# Side-chain requirements of a minibinder against HypA

The surface that the binder covers on HypA, a bacterial hydrogenase maturation factor, is made largely of loops, in which aromatic and acidic side chains lie among exposed backbone groups. Hydrophobic residues from the strands and from a helix complete the site. A 94-residue minibinder meets this surface with an N-terminal loop and its first two helices.

Target sequence: MHELTIMKNVVSICEQNAAGSRVTSVTLDVGELSGIVPGALEFCFDSCTKGTLLEGASLKIIIIEPQVRCNGCKALFGARAYHDSCPECGGFDIEILFGEELRVKELEVV

Starting binder sequence: GPEPASDDLAFAGLSPEERELYRMHEKLRGLGAVMAERYSTAEARYAFARAMFDEMKSRPNFEYYLRRVLEIARAEGDEDLVAFVELVLRILAQ

A model of the two together, with the target as the first chain:
Amino acid sequence: MHELTIMKNVVSICEQNAAGSRVTSVTLDVGELSGIVPGALEFCFDSCTKGTLLEGASLKIIIIEPQVRCNGCKALFGARAYHDSCPECGGFDIEILFGEELRVKELEVV
Amino acid sequence: GPEPASDDLAFAGLSPEERELYRMHEKLRGLGAVMAERYSTAEARYAFARAMFDEMKSRPNFEYYLRRVLEIARAEGDEDLVAFVELVLRILAQ
């Protein structure tokens, strides 16, 4: 469980981009395959932002649904787990195209 | 106004090896649960593990990651994962 460390990194990135301005809103992209529980980020946010340019800011989380490609038959499908099988051929060898993201999508400053 | 940030934090501070270990651990954990849930005989479990071995055997450093995942599974008490990985390692040793 690394949500506290992740949130500290989010704060650092946001403060660097804010260049001294107070941050009012942070929007994160969180992939379902990232292993990050959105509620845990929300829980950490207030404590990690106290005393920073982000104190009092709102947090928005956008969930990124996975899309993967079967390496065996090239079908594209939505997966929910790394062990999901291809609905076309039943194979388990997949390439992740989307769904592992954790990024600061945007922030708003005063 | 808003200023977009583009850094990817999902695996921030993790080496390429650590990222691959995460992916492999999650995949093998899921496969171990599938084996435990769907197959009750030793023959069926062996056939499943053999099929999974055949799909994964060409991945870079496959045995290394199997052994790393086994260590984690034993430390966490994940018995289904231990059973699955031990079976795959027996197949690899043949």
């Amino acid at each position: 469980m690394h949500e506290l460390t992740i949130m500290k990194n989010v704060v650092s990135i946001c403060e660097q981009n804010a260049a001294g301005s107070r941050v009012t809103s942070v929007t994160l992209d969180v992939g379902e395959l990232s292993g990050i529980v959105p509620g845990a980020l929300e829980f950490c946010f207030d404590s990690c932002t106290k005393g920073t340019l982000l104190e009092g800011a709102s947090l928005k989380i956008i969930i990124i649904e996975p899309q993967v490609r079967c390496n065996g038959c090239k079908a594209l499908f939505g997966a929910r787990a790394y062990h999901d099988s291809c609905p076309e051929c039943g194979g388990f060898d997949i390439e992740i195209l989307f769904g592992e993201e954790l990024r600061v999508k945007e922030l708003e400053v005063v | 106004g808003p200023e977009p940030a583009s850094d990817d934090l999902a695996f921030a501070g993790l080496s390429p090896e650590e990222r691959e270990l995460y992916r492999m651990h999650e995949k093998l954990r899921g496969l171990g649960a599938v084996m435990a849930e769907r197959y009750s005989t030793a023959e069926a479990r062996y056939a499943f593990a053999r099929a999974m071995f055949d799909e994964m055997k060409s991945r870079p450093n496959f045995e290394y990651y199997l052994r790393r995942v086994l260590e984690i599974a034993r430390a966490e008490g994940d018995e289904d994962l231990v059973a699955f990985v031990e079976l795959v390692l027996r197949i690899l040793a043949q």

All structures and effects described here come from computation, and none from experiment. Each mutant is made from, and compared with, the best design so far, termed the baseline.

## The N-terminal loop and the target strands

If the binder takes on E3Q, its engagement with the target will likely be preserved. Binder E3 lies in the N-terminal loop and forms a backbone-to-backbone hydrogen bond with target L107, which need not depend on the side chain. Glutamine keeps this bond and also rests against L107, while binder S6 gains a backbone hydrogen bond with target V104 and binder L9 reaches target R103. These additions bring no clear advantage, and the baseline keeps E3.

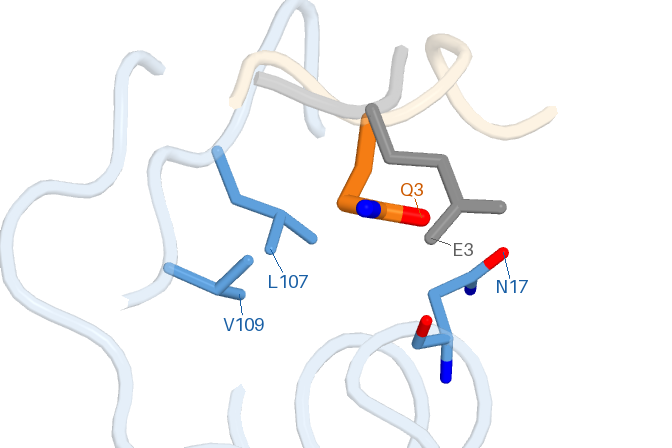
E3Q near target N17, L107 and V109, with the old side chain in gray, the new one in orange and target residues in blue. These views use one predicted model apiece and draw its polar contacts as dashes; the description keeps to bonds found in a majority of the models.

Carrying D7S, D8N and L9A, the binder is predicted to be greatly impaired in binding relative to the baseline. The two loop aspartates only graze the target, whereas L9 lies against target V10, I13 and L102 and shares a backbone hydrogen bond with L102. The mutant cannot be placed reliably on the target. Shortening the leucine plausibly removes useful hydrophobic contact, but its effect cannot be separated from the loss of the negative charges, and none of the substitutions is kept.

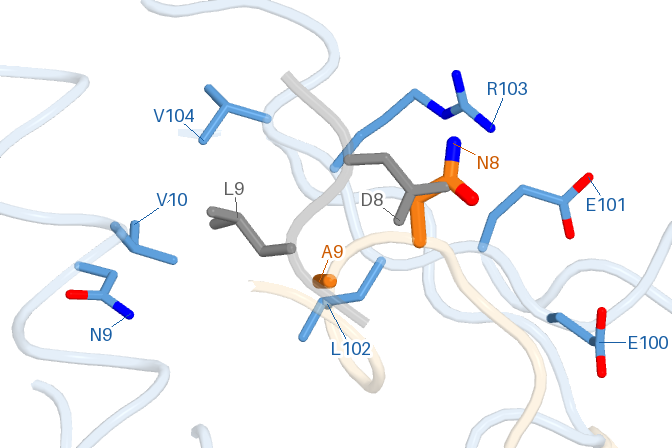
L9A and D8N, superposed on the baseline pose, with target V10, E100, L102 and R103.

In modelled binding, the mutant combining D7L, F11A and L31F is impaired. In the baseline, binder D7 is at the fringe of target L102 and R103, binder F11 meets target E100, and binder L31, on helix 1, sits against target H83 and F92. The substitutions thus remove an aromatic ring at one contact and introduce one at another. No dependable arrangement of the complex emerges to show which matters, and the baseline stands.

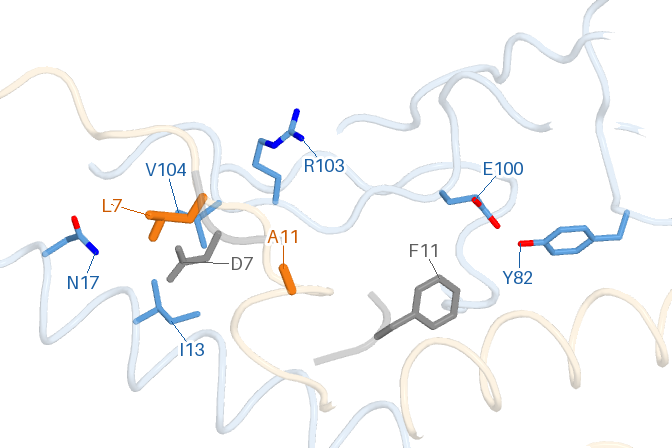
D7L and F11A with target I13, Y82, E100 and R103.

## Helix 1 against target Y82 and E100

E26Y marks a large regression from the baseline in predicted binding. Binder E26 lies on helix 1 against target Y82. Although a tyrosine could in principle stack with that ring, the mutant has no well-defined position on the target. The site may suit the length and flexibility of glutamate, or its charge may help to organize the neighboring binder residues R23 and K27. E26 is retained.

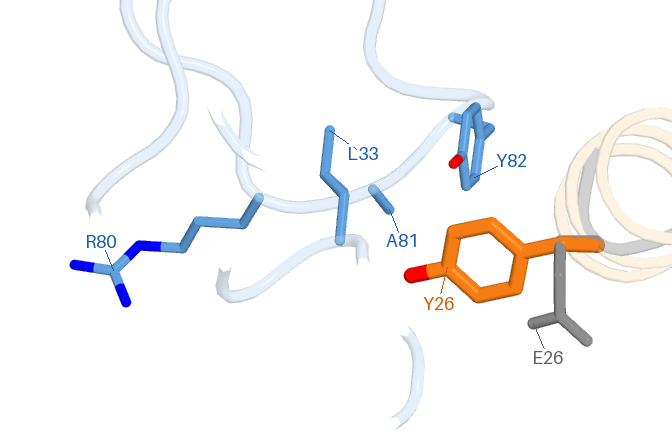
E26Y, superposed on the baseline pose, with target L33, R80, A81 and Y82.

R23I seems to hurt computed binding severely. Binder R23, also on helix 1, lies along target Y82 and forms a salt bridge with target E100. Arginine suits this pairing because its long side chain can cover an aromatic ring while presenting a positive charge to a carboxylate. Isoleucine has neither the reach nor the charge, which probably explains why no trustworthy complex is obtained. The substitution is set aside.

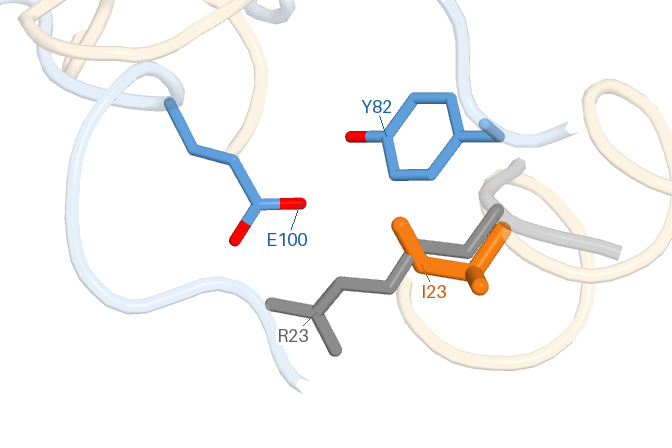
R23I, superposed on the baseline pose, with target Y82 and E100.

If the binder takes on E3D, R23N and E26D together, its engagement is expected to be strongly impaired. Each substitution shortens a side chain, at the backbone contact with target L107, the salt bridge with target E100 and the contact with target Y82, respectively. The mutant's placement is uncertain, so its contacts cannot be described. Loss of the arginine is a reasonable suspect given R23I, although the aspartates may contribute. The baseline is unchanged.

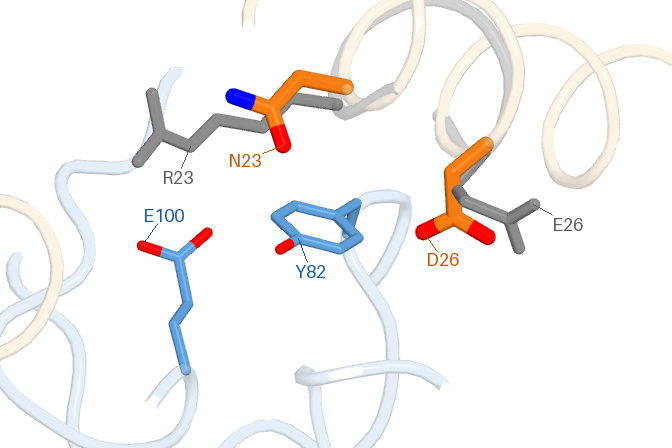
R23N and E26D, superposed on the baseline pose, with target Y82 and E100.

## The N-terminal loop near target I13 and L102

Carrying A5M, S6W and L9Y, the binder is predicted to bind better than the baseline. Binder A5 and S6 only skirt the strand around target V104, and the larger M5 and W6 remain peripheral in this model. Binder Y9 still rests on target L102 but lacks the leucine's backbone hydrogen bond and its contacts with target V10 and I13. The contacts therefore do not explain the gain, and no single substitution can be credited. All three pass into the new baseline.

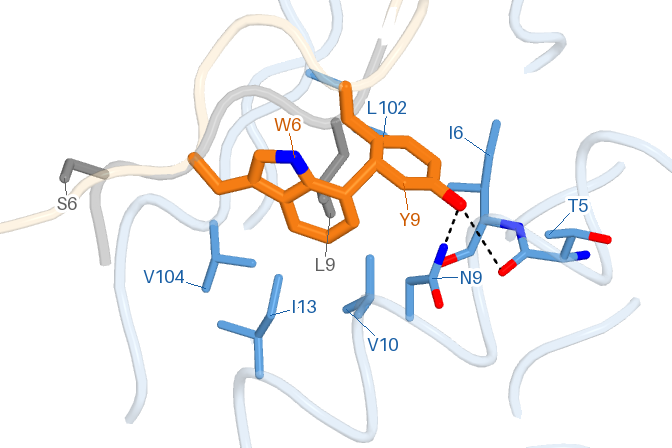
L9Y and S6W with target V10, I13, L102 and V104.

## The helices and the target loop around F92

In terms of binding, the E55K mutant is predicted to be severely impaired. Binder E55, on helix 2, fits against target G91 and F92 and hydrogen-bonds to the backbone of F92 and D93. Lysine reverses the charge, lengthens the side chain and cannot accept hydrogen bonds through its charged amine. Any of these differences could account for the absence of a reliable bound model, and lysine is not adopted.

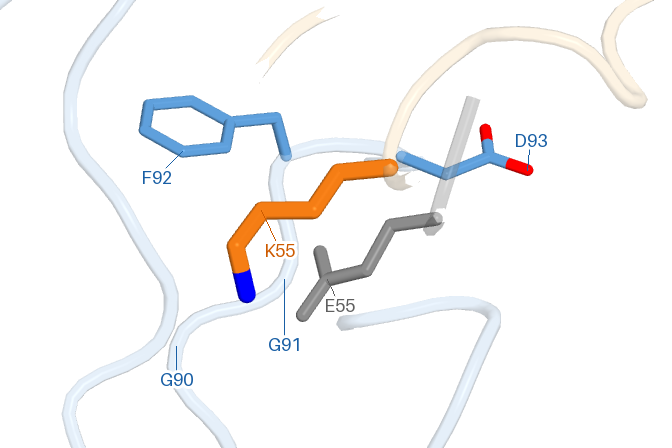
E55K beside target G90, G91, F92 and D93.

With K27V, computed binding falls far below the baseline. Binder K27 extends from helix 1 across target Y82 and hydrogen-bonds to the backbone of target Y82 and F92. Its hydrocarbon stem suits the ring, and its terminal amine suits backbone carbonyls. Valine is short and has no side-chain donor, so it presumably cannot make this link. The mutant finds no convincing placement, and K27 stays.

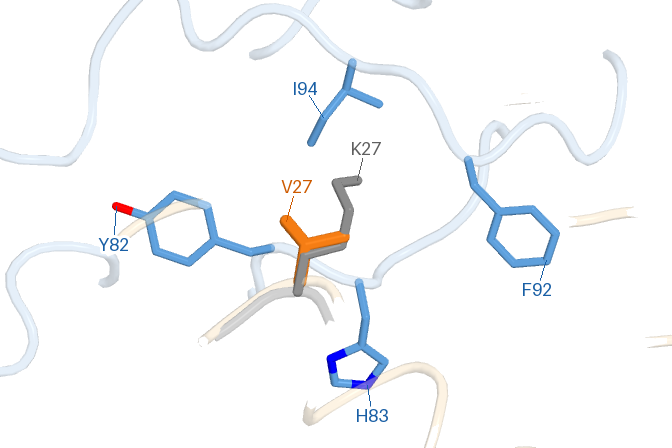
K27V, superposed on the baseline pose, with target Y82, H83, F92 and I94.

E55S appears to help predicted binding greatly. Serine preserves what glutamate provides, namely contact with target G91 and F92 and hydrogen bonds to the backbone of F92 and D93. The gains arise nearby, where binder M56 now meets target F92 and binder R59 hydrogen-bonds to the backbone of target I94. A small polar residue may let this end of helix 2 settle more closely on the target loop, a reading that also fits the result for lysine. This mutant becomes the baseline.

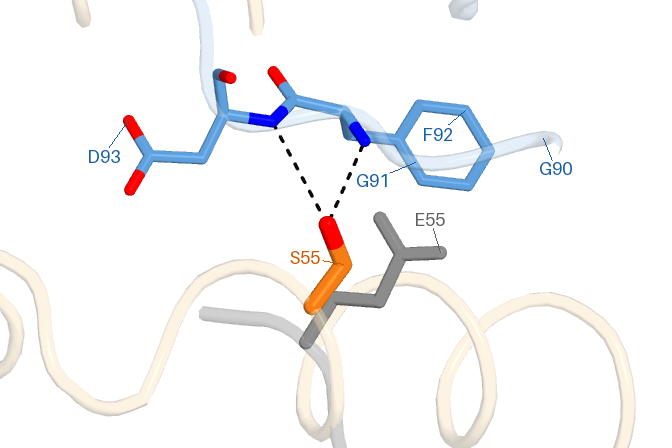
E55S beside target G90, G91, F92 and D93.

If M56R is introduced, engagement with the target is expected to be much weaker. Binder M56, next along helix 2, lies against target F92 and D93. An arginine might seem a natural partner for the aspartate, yet the resulting complex is poorly defined. The likely inference is that flexible, nonpolar cover for the phenylalanine is worth more here than a possible charge pair. M56 is kept.

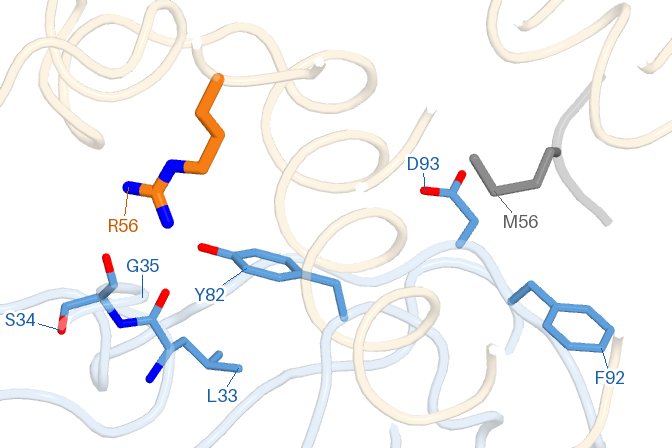
M56R, superposed on the baseline pose, with target S34, Y82, F92 and D93.

Carrying R59Q, the binder is impaired in modelled binding relative to the baseline. Binder R59, in the loop after helix 2, forms a salt bridge with target D93 as well as its hydrogen bond to the backbone of target I94. Glutamine still touches D93 and hydrogen-bonds to it, but both the charge pairing and the bond to I94 disappear. A shorter, neutral side chain thus seems only a partial replacement, and the baseline retains R59.

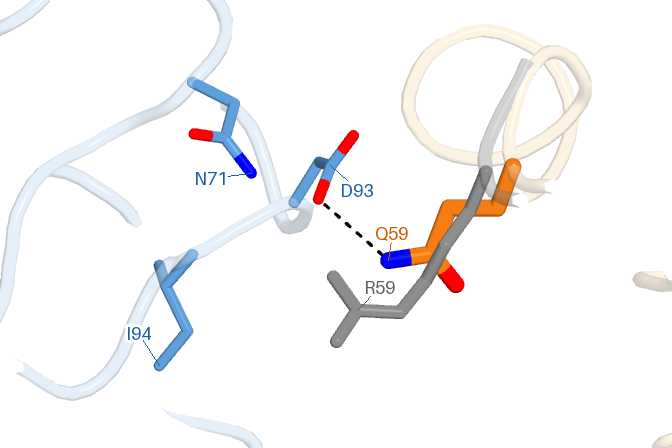
R59Q with target N71, D93 and I94.

## The N-terminal loop together with the helical face

In predicted binding, the D8L mutant is essentially unchanged. Binder D8 makes only glancing contact with target E100, E101 and L102. Leucine settles among target N9, V10, I13, L102, R103 and V104 and forms a backbone hydrogen bond with L102. Binder W6 also gains contact with target N17 and L107 and a backbone hydrogen bond with target V104. Leucine suits this largely hydrophobic patch, but as with E3Q, a more extensive interface does not make a better design. The substitution is not carried forward.

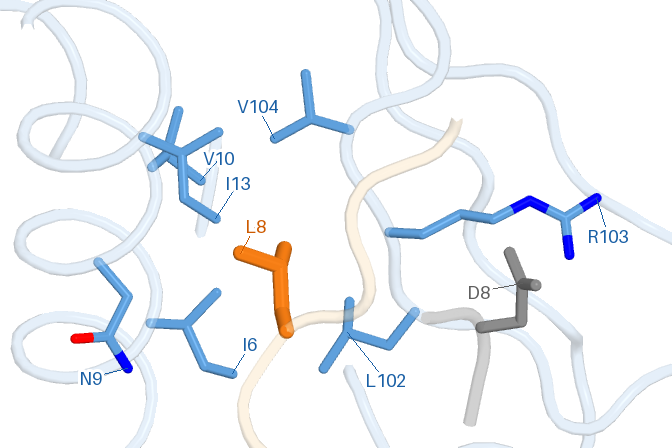
D8L, with the baseline binder superposed on the mutant pose, among target N9, V10, I13, L102, R103 and V104.

The combination of M5Y, W6V and R23L is a large step back in computed binding. In the current baseline, binder M5 is marginal to the interface, binder W6 rests on target I13, and binder R23 still joins target Y82 and E100. The mutant yields no credible bound arrangement. Removal of the salt bridge would be consistent with R23I, although the loop substitutions may add to the loss. None is retained.

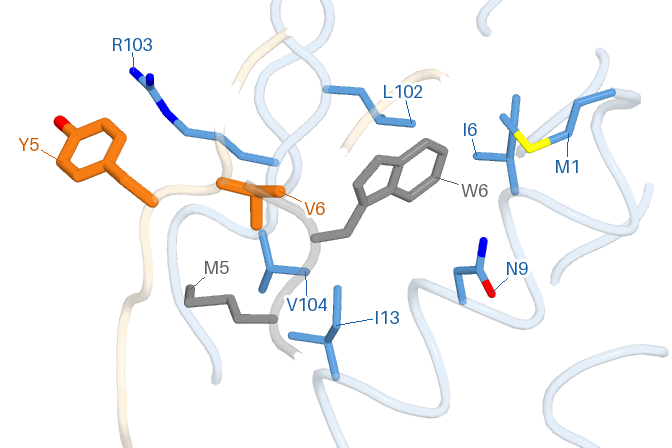
W6V and M5Y, superposed on the baseline pose, with target I13, L102, R103 and V104.

Together, Y9N, R23F and S55Y seem to hurt modelled binding greatly. Binder Y9 only brushes target L102 in this baseline, so the helical substitutions are the likelier causes. Phenylalanine at binder position 23 cannot form a salt bridge with target E100, and tyrosine at position 55 puts a bulky ring where serine fits against target G91 and F92. Because the mutant cannot be positioned with confidence and the substitutions come together, their shares remain unresolved. The baseline stands.

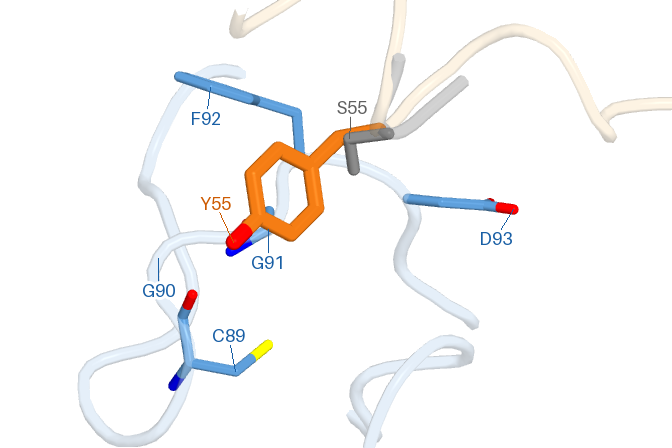
S55Y, superposed on the baseline pose, with target C89, G90, G91, F92 and D93.

## The interface rim and target Y82 and H83

If the binder takes on V34L, its engagement is predicted to be sharply reduced. Binder V34 sits on helix 1 at the edge of the interface, just within reach of target H83, and leucine makes no persistent contact with the target. So small a change in contacts does not explain so large an effect. The larger side chain might disturb the binder's own packing, but this is conjecture. V34 remains.

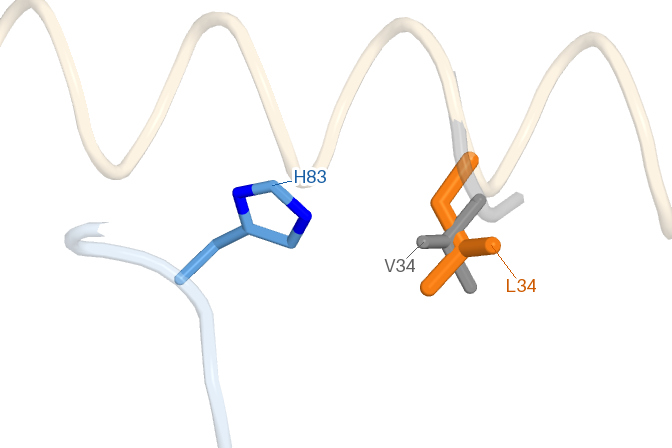
V34L beside target H83.

Carrying D8R, the binder is expected to bind far less well than the baseline. Although binder D8 borders the acidic target residues E100 and E101, arginine forms no lasting contact there. Binder D7 gains contact with target R103, but binder S55 loses its packing against target F92 and its hydrogen bond to the D93 backbone, and binder R59 loses its bond to target I94. Since leucine is tolerated at this position, the cost probably comes from introducing arginine more than from removing aspartate, perhaps through a shift in how the whole binder sits. D8 is kept.

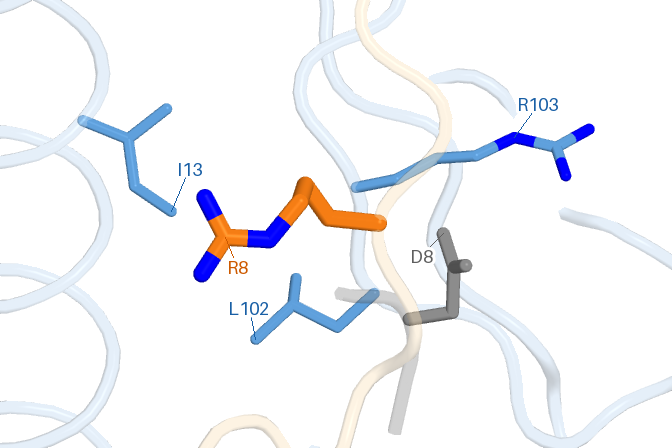
D8R with target I13, L102 and R103.

In computed binding, the E26V mutant is heavily impaired. Valine replaces the binder glutamate that lies against target Y82, and no reliable complex results. Both a large aromatic residue and a small branched one therefore fare poorly here, suggesting that hydrophobicity cannot stand in for the charge, reach or helix-forming tendency of glutamate. The substitution is not adopted.

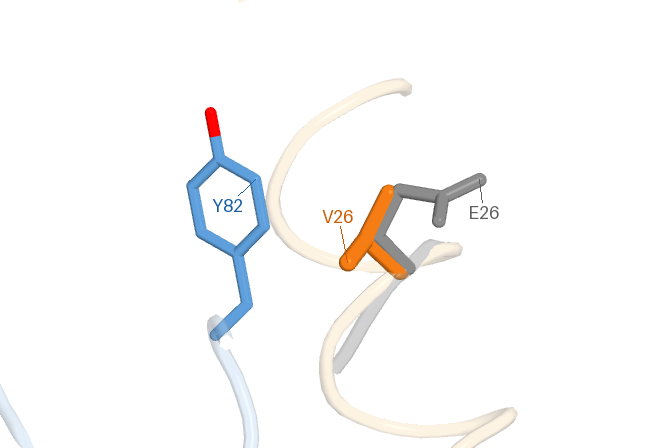
E26V, superposed on the baseline pose, with target Y82.

## The interface as a whole

The best design of the series carries A5M, S6W, L9Y and E55S. Its predicted binding is far better than that of the starting design, and its interface is modelled with confidence.

Best binder sequence: GPEPMWDDYAFAGLSPEERELYRMHEKLRGLGAVMAERYSTAEARYAFARAMFDSMKSRPNFEYYLRRVLEIARAEGDEDLVAFVELVLRILAQ

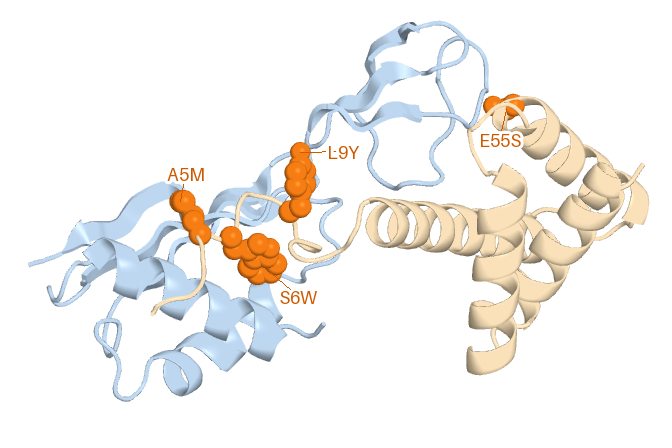
The whole complex, with the target in pale blue, the binder in pale orange and the side chains that differ from the start as orange spheres.

The predictions favor a binder whose helices engage the target's Y82 and F92 together with the surrounding backbone and acidic groups. On helix 1, this means arginine at position 23 to span target Y82 and E100, glutamate at 26 beside Y82, and lysine at 27 to reach the backbone of Y82 and F92. Binder L31 and M52 supply nonpolar contact with target F92, although neither is tested alone. Along helix 2 and the loop beyond, the preferences are a small hydrogen-bonding serine at 55, a flexible nonpolar methionine at 56, and arginine at 59 to engage target D93 and the I94 backbone.

In the binder's N-terminal loop, M5, W6 and Y9 are favored as a set, and in the best design W6 rests on target I13, A10 on target S34 and F11 on target E100. Additional contacts from this loop do not by themselves improve predicted binding. The predictions argue against trading the long charged side chains at binder positions 23, 26 and 27 for hydrophobic ones, against lysine at 55 or arginine at 8 or 56, against glutamine at 59, and against enlarging V34 to leucine.